# Minibinder designs against a Flavobacteriaceae carboxypeptidase regulatory-like domain-containing protein

The target is a carboxypeptidase regulatory-like domain-containing protein from Flavobacteriaceae.

Target sequence: MMKKLILLLCLALVSCDFNDGSNDDDLVCTAQFVYGLVVTVKDASTGEDLEGVTITAIDGEYEETLMESGPGPVVYLGAGERPGNYTLTIQKEGFQTIVSTFINVTADVCHVVPQELSFNLQPN

Starting binder sequence: PPPEYYYEKYRQAEREVRSMPREEKRRALRELIEELAQIIREDPEPPPSVIEYYEYFVRELEELQ

Folding the sequences together gives this model.
């Protein structure tokens, strides 16, 4: 007595190829200039944004002063299209100075990845 | 004038306008916009702060109607 069991397993795994994402391999970089350091500074006692802050960024022998920017809420900008490992010194007359830990600014294939930071200065 | 001149001038103007009553603010914004527009017309390469504050004050005036 031979029982032939023909089990037809229809493996209907229809894998649709989603190829739309791979077309982004022809990446076109924007001409936008990107700052790697985007810093806000507040008065620790009032919570108000501080103008006239001097922020010095150091990466080894490289040094720059961040640019106070407006209009509207004050922001301090630096490391423009420049990756690095930065330390910030944050100073204002009448306030205690802050020296930051290391801040690593990296880049993708097009631009630096902005590091958004906030510091609170203590009044003297 | 050095580049920071326009930033400092119009940052101060922004602070003053912020505290004004609505009708005074409207008039001040129109005056600032006209002043900045004149600088842009006369300078082939206007400083970035001039362009940025022009656009900012135009938007502020539009929000007041």
């Amino acid at each position: 007595m031979m029982k032939k069991l023909i089990l037809l397993l229809c493996l209907a795994l229809v894998s649709c190829d989603f190829n739309d994402g791979s077309n982004d391999d022809d990446l076109v970089c924007t001409a936008q200039f990107v700052y790697g350091l985007v810093v806000t500074v507040k008065d620790a006692s009032t919570g108000e944004d501080l103008e006239g802050v001097t922020i010095t960024a150091i990466d080894g022998e490289y040094e720059e002063t961040l640019m106070e920017s407006g209009p509207g809420p004050v922001v301090y900008l630096g490391a423009g299209e420049r990756p690095g490992n930065y330390t910030l010194t944050i100073q204002k007359e009448g306030f205690q100075t802050i020296v930051s830990t290391f801040i690593n600014v990296t880049a993708d294939v097009c631009h630096v990845v902005p590091q958004e930071l906030s510091f609170n200065l203590q009044p003297n | 004038p050095p580049p920071e001149y326009y930033y400092e001038k119009y940052r101060q103007a922004e602070r003053e306008v912020r505290s004004m009553p609505r009708e005074e603010k409207r008039r001040a914004l129109r005056e600032l916009i006209e002043e900045l527009a004149q600088i842009i017309r006369e300078d082939p390469e206007p400083p970035p702060s001039v362009i940025e504050y022009y656009e900012y004050f135009v938007r502020e005036l539009e929000e007041l109607q």

Everything said here about structures and binding comes from computational prediction, not from measurement.

## 1. R11I/E52M

R11I/E52M comes out far behind its parent, the starting binder, in the prediction. In the parent, Arg11 on helix 1 lies against target Glu51 and hydrogen-bonds to the target backbone at Ser69 and Gly72, while Glu52 on helix 3 touches target Pro71. The new design cannot be placed reliably on the target. Isoleucine cannot make those hydrogen bonds, but either change could be responsible.

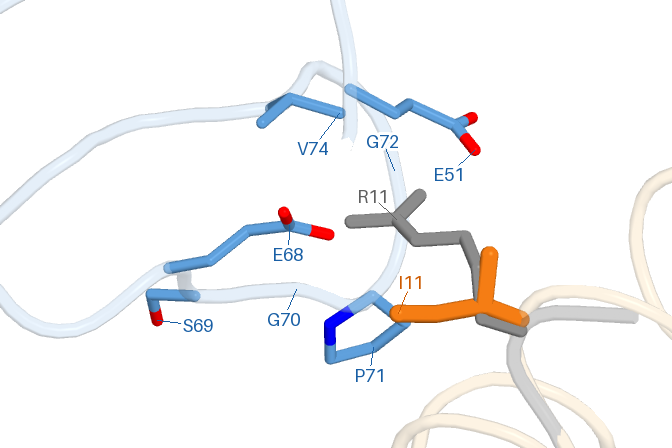
R11I overlaid on the parent's pose, with the old side chain gray, the new one orange, and target residues including Glu51, Ser69 and Gly72 blue. In every panel, a dashed line is a polar contact in that particular model; the text follows the consensus of the predictions, so the two can differ.

## 2. Y7R

With Y7R, computed binding goes down sharply. The parent's Tyr7, on helix 1, rests against target strand residues Glu68 and Ser69 and hydrogen-bonds to Glu68. Arginine could in principle pair with that glutamate, yet no convincing complex forms, which suggests that this parent depends on the tyrosine's ring or hydroxyl.

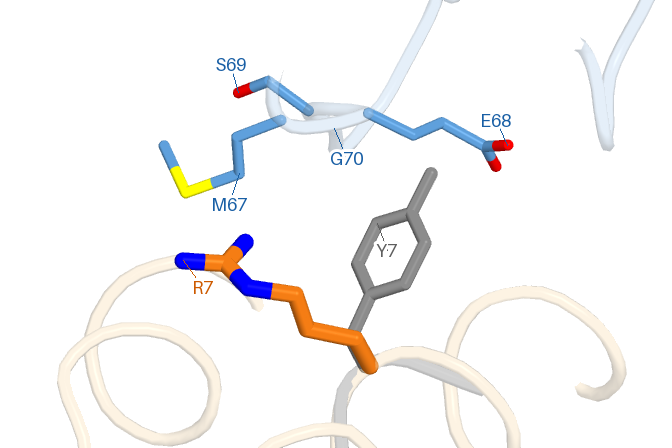
Y7R overlaid on the parent's pose, near target Met67, Glu68 and Ser69.

## 3. E52L

E52L makes a much poorer predicted binder. Binder Glu52 touches Pro71 in a target loop, and with leucine there the binder's placement becomes uncertain. A nonpolar side chain would normally suit a proline ring, so this contact does not explain the loss.

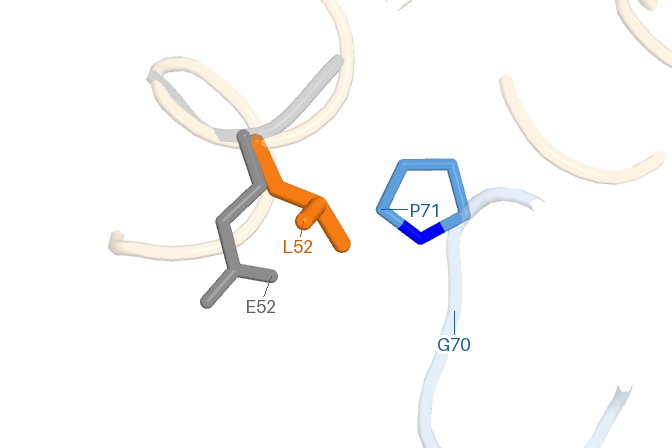
E52L overlaid on the parent's pose, beside target Gly70 and Pro71.

## 4. E14Y

E14Y is predicted to be severely damaging. Glu14, on binder helix 1, hydrogen-bonds to the backbone of target Gly72, whereas the tyrosine design has no dependable binding mode. A carboxylate is a good acceptor for an exposed backbone NH, and a bulky ring probably cannot reproduce that geometry.

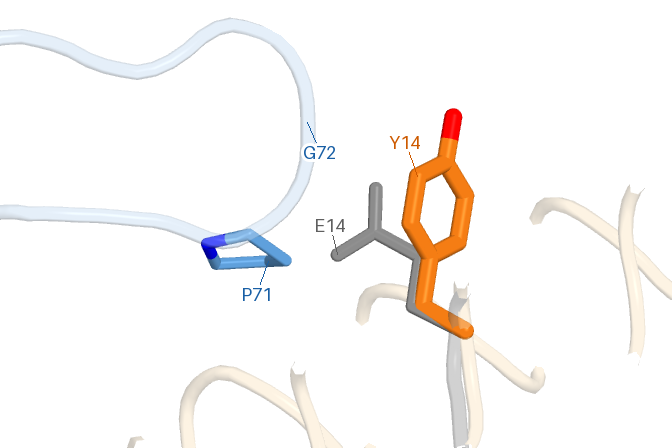
E14Y overlaid on the parent's pose, beside target Pro71 and Gly72.

## 5. R11Y

R11Y comes out ahead in the prediction and becomes the parent. Binder Arg11 contacts target Glu51 and the backbone of Ser69 and Gly72. Tyr11 instead lies along target Glu68, Ser69 and Gly70 and hydrogen-bonds to Glu68. A flat ring with a polar tip plausibly suits this stretch, where small residues leave the backbone accessible.

The binder also shifts. Its Pro3, Glu4 and Tyr7 gain contacts with target Phe33, Met67 and Tyr35, respectively. Binder Tyr7 lets go of target Glu68, and binder Arg15 loses its close packing against target Glu51. The gain may reflect this whole rearrangement.

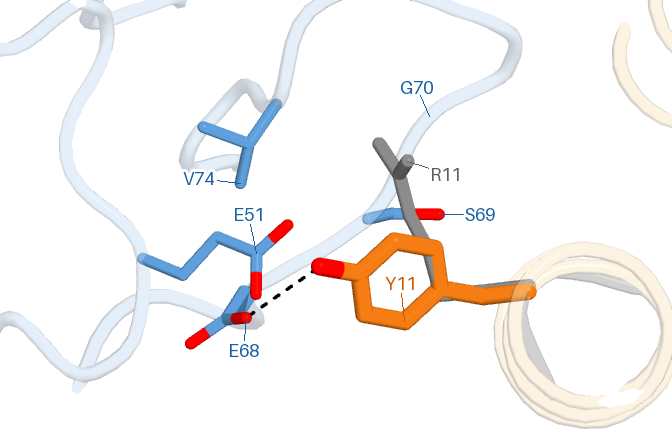
R11Y with the old binder overlaid on the new pose, near target Glu51, Glu68, Ser69 and Gly70.

## 6. E4M

Computed binding goes down steeply with E4M. Glu4, near the start of binder helix 1, leans on target Met67. Methionine looks like a reasonable partner for another methionine, but the prediction no longer settles on a complex. The contact alone does not account for this.

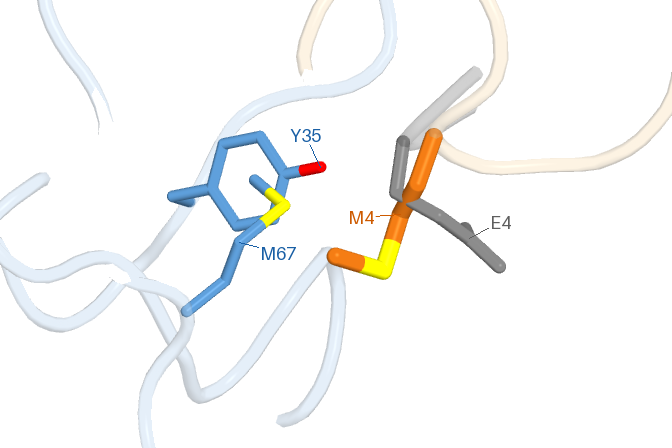
E4M overlaid on the parent's pose, near target Tyr35 and Met67.

## 7. Y53V

The Y53V design is a far poorer predicted binder than its parent. Tyr53, on binder helix 3, covers target Gly70 and Pro71 and hydrogen-bonds to the Gly70 backbone. With valine, no reliable interface remains. Valine is short, lacks a hydroxyl and is less suited to helices, any of which could contribute.

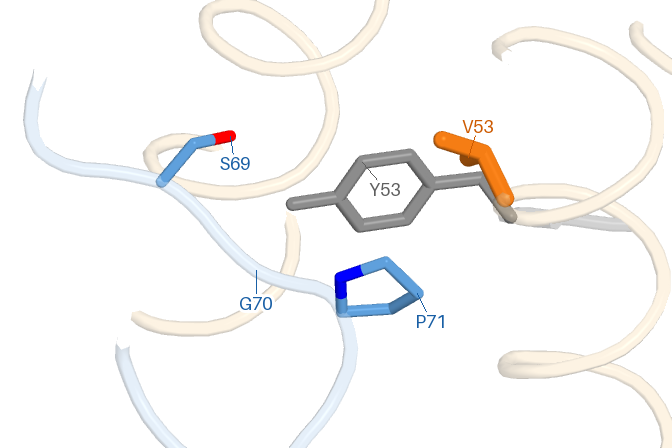
Y53V overlaid on the parent's pose, beside target Ser69, Gly70 and Pro71.

## 8. E52Y

E52Y falls far behind in the prediction. The parent's Glu52 still touches target Pro71, while the tyrosine design has no well-defined position. Aromatic rings often stack well on proline, so that contact offers no explanation. Together with E52L, the result hints that the glutamate's charge or flexibility matters.

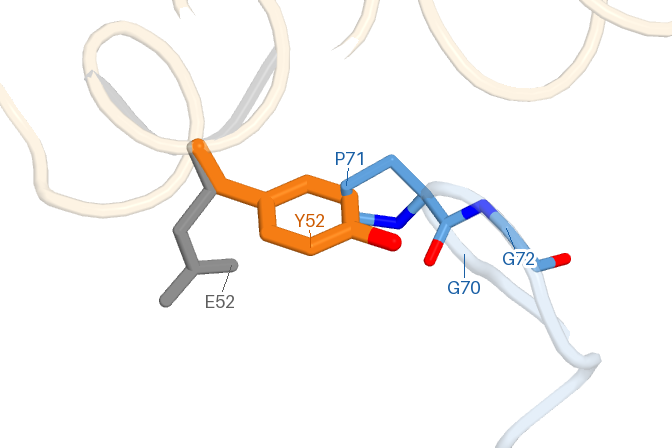
E52Y overlaid on the parent's pose, beside target Gly70, Pro71 and Gly72.

## 9. Y56L

For Y56L, the prediction is a large drop in binding. Tyr56, on binder helix 3, sits against target Pro71 and Gly72, and the leucine design cannot be docked with any certainty. Leucine is hydrophobic but lacks a broad, flat face, which this loop appears to prefer.

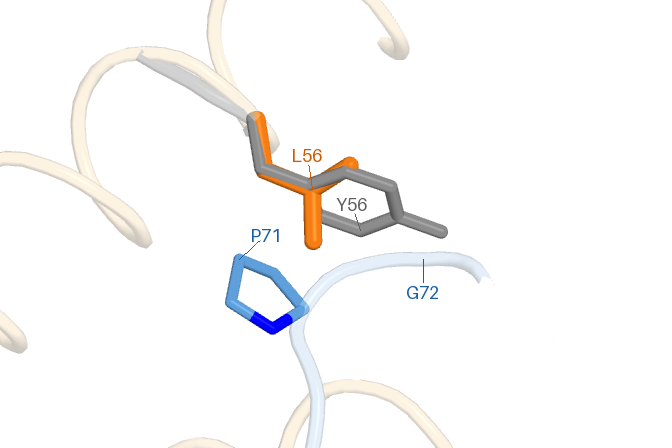
Y56L overlaid on the parent's pose, beside target Pro71 and Gly72.

## 10. E8K

With E8K, computed binding goes up, and the change joins R11Y in the parent. Position 8 on binder helix 1 touches target Met67 both before and after, so the contacts do not reveal the cause. One possibility is that a positive charge better complements a site containing target Glu51 and Glu68, although Lys8 shows no salt bridge to either.

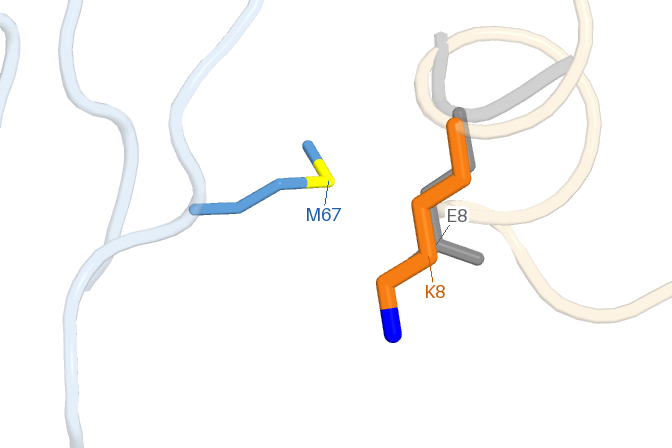
E8K beside target Met67.

## 11. P3Y

P3Y is predicted to be highly damaging. Pro3, in the binder's opening loop, touches target Phe33. Tyrosine might have offered an aromatic pairing, but the binding mode becomes unclear. The larger ring may not fit, or proline's rigidity may help shape the start of helix 1.

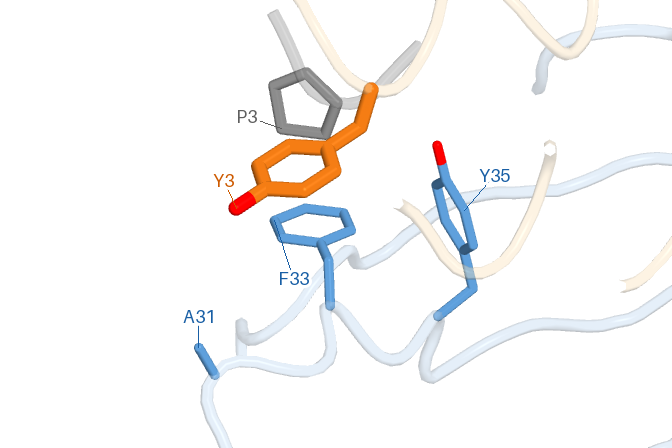
P3Y near target Ala31, Phe33 and Tyr35.

## 12. Y7R/P48I

Y7R/P48I is a better predicted binder, and both changes are carried forward. Binder Tyr7 touches target Tyr35, Met67, Ser69 and Leu77. Arg7 keeps the Met67 and Leu77 contacts and adds a hydrogen bond to the backbone of target Gly70, as its long aliphatic stem and polar tip allow.

At the start of binder helix 3, Pro48 rests on target Gln32, whereas Ile48 hydrogen-bonds to it through its own backbone, perhaps using the NH that proline lacks. The backbone of binder Pro46 also gains a hydrogen bond to Gln32.

Neither change can be credited alone. The contrast with design 2, where Y7R is predicted to be very damaging, could stem from the shifted pose, from Lys8 or from Ile48.

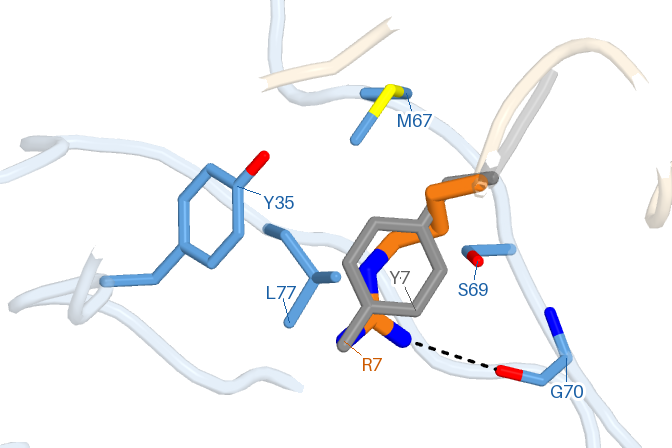
Y7R among target Tyr35, Met67, Ser69, Gly70 and Leu77.

## 13. R7T

R7T comes out far behind the new parent in the prediction. Binder Thr7 still touches target Met67 but loses arginine's contact with Leu77 and its hydrogen bond to Gly70, probably because it is too short. Further along helix 1, binder Glu14 loses its contact with target Pro71 and its hydrogen bond to Gly72.

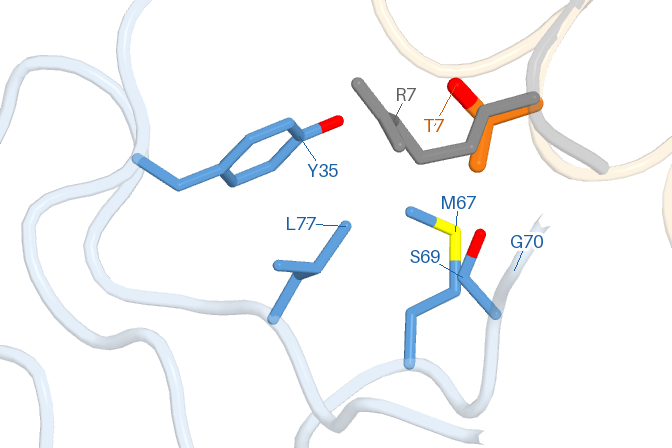
R7T near target Met67, Gly70 and Leu77.

## 14. Y11P

Y11P sends computed binding down sharply. The parent's Tyr11 spans target Glu68, Ser69 and Gly70 and hydrogen-bonds to Glu68, while the proline design yields no trustworthy complex. Proline removes both the aromatic ring and the hydroxyl, and it probably distorts helix 1 as well.

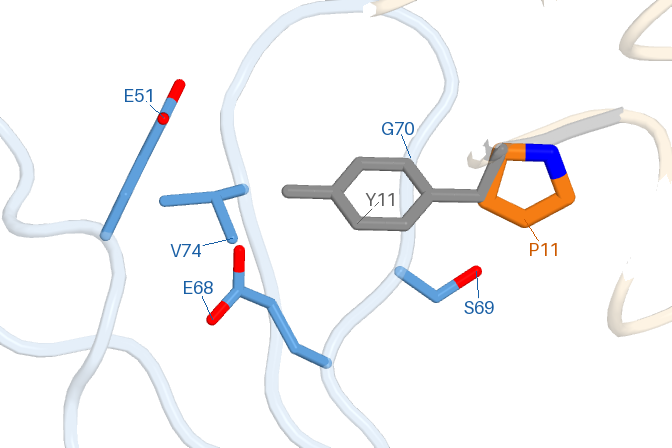
Y11P overlaid on the parent's pose, near target Glu68, Ser69 and Gly70.

## 15. R7M

R7M gives a much poorer predicted binder. Binder Met7 keeps the contacts with target Met67 and Leu77 and adds Tyr35, but it lacks arginine's hydrogen bond to the Gly70 backbone. Binder Glu14 again comes away from target Pro71 and Gly72. Extra nonpolar contact apparently does not make up for a looser hold on this loop.

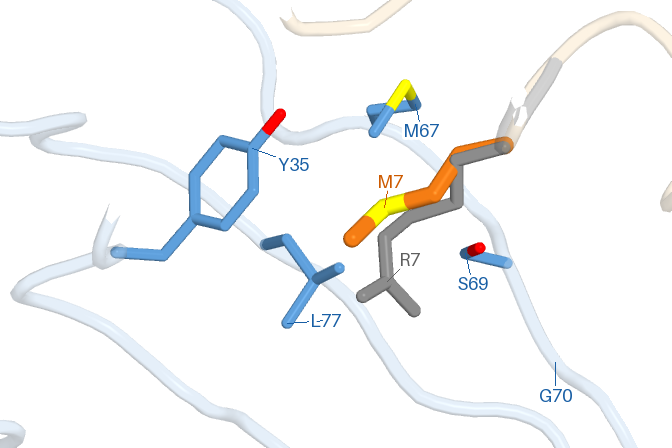
R7M among target Tyr35, Met67, Gly70 and Leu77.

## 16. R7T/Y56V

The pair R7T/Y56V is predicted to be very damaging. It shortens binder Arg7, which reaches target Met67, Leu77 and Gly70, and binder Tyr56, which covers target Pro71 and Gly72. No clear binding mode survives. R7T alone still gives a defined complex, so Y56V probably adds to the harm.

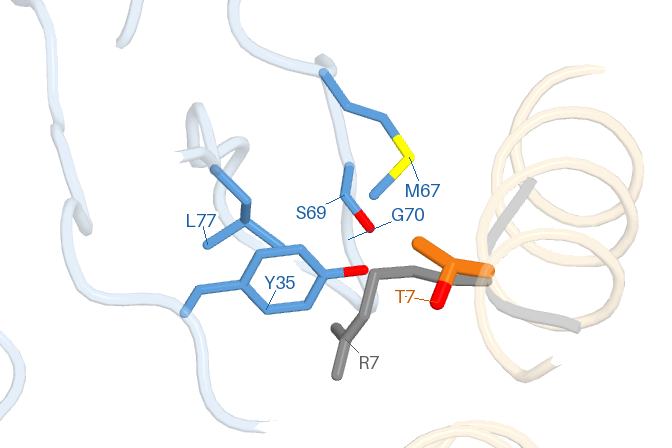
R7T from this pair overlaid on the parent's pose, near target Met67, Gly70 and Leu77.

## 17. Y56V

On its own, Y56V also ends up far behind in the prediction. Without the binder's Tyr56 ring against target Pro71 and Gly72, its placement is again unreliable. Valine and leucine fare alike here, supporting the inference that a smaller aliphatic side chain cannot replace the ring.

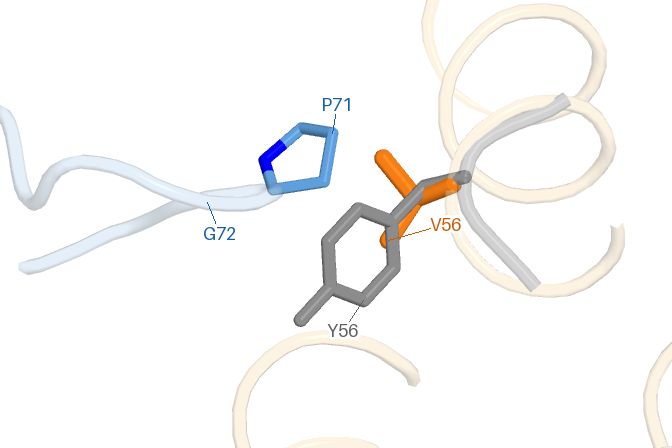
Y56V overlaid on the parent's pose, beside target Pro71 and Gly72.

## 18. R7K/P47H

With R7K/P47H, computed binding goes down by a wide margin. Binder Lys7 keeps the positive charge and touches target Tyr35, Met67 and Leu77, but the hydrogen bond to Gly70 is gone. In the binder loop before helix 3, Pro47 only grazes target Gln32, and His47 makes no consistent contact. Binder Glu14 loses target Pro71 and Gly72, and binder Glu45 loses its hydrogen bond to the backbone of target Ala31.

The two changes cannot be separated, although the resemblance to R7T and R7M suggests that charge alone is not enough at position 7.

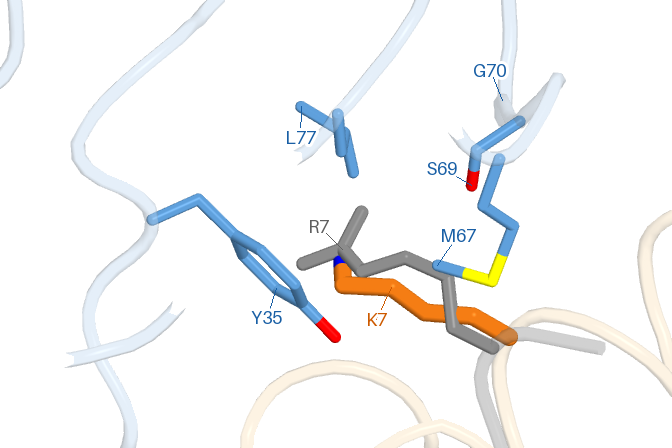
R7K among target Tyr35, Met67, Gly70 and Leu77.

## What the predictions favor

The best design overall is design 12, which carries Y7R/E8K/R11Y/P48I and is a far better predicted binder than the start.

Final sequence: PPPEYYRKKYYQAEREVRSMPREEKRRALRELIEELAQIIREDPEPPISVIEYYEYFVRELEELQ

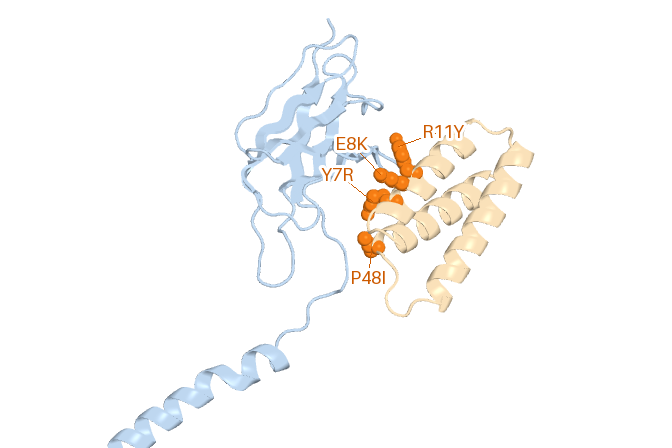
The final complex, with the target pale blue, the binder pale orange and the side chains that differ from the start shown as orange spheres.

The predictions favor a binder that holds the target's Gly70–Pro71–Gly72 loop with aromatic rings and hydrogen bonds to its backbone. On binder helix 3, that means tyrosines at 53 and 56, with glutamate at 52. On helix 1, it means Glu14 bonding to target Gly72 and Tyr11 lying along target Glu68 to Gly70. In the final design, binder position 7 favors arginine over threonine or methionine, apparently because it both touches target Met67 and Leu77 and bonds to Gly70.

Around this core, binder Arg15 forms salt bridges with target Glu51 and Glu68, and binder Arg18 with Glu51, though neither arginine is varied here. Binder Glu4 and Lys8 meet target Met67, with lysine favored over glutamate at 8, and binder Pro3 meets target Phe33. Binder Glu45 and the backbone at 46 and 48 add hydrogen bonds to target Ala31 and Gln32.

The predictions argue against trading the binder's tyrosines at 53 and 56 for smaller aliphatic residues, putting proline at 11 or tyrosine at 3, and replacing the glutamates at 4, 14 and 52 with nonpolar or aromatic side chains, even where the neighboring target residue is nonpolar.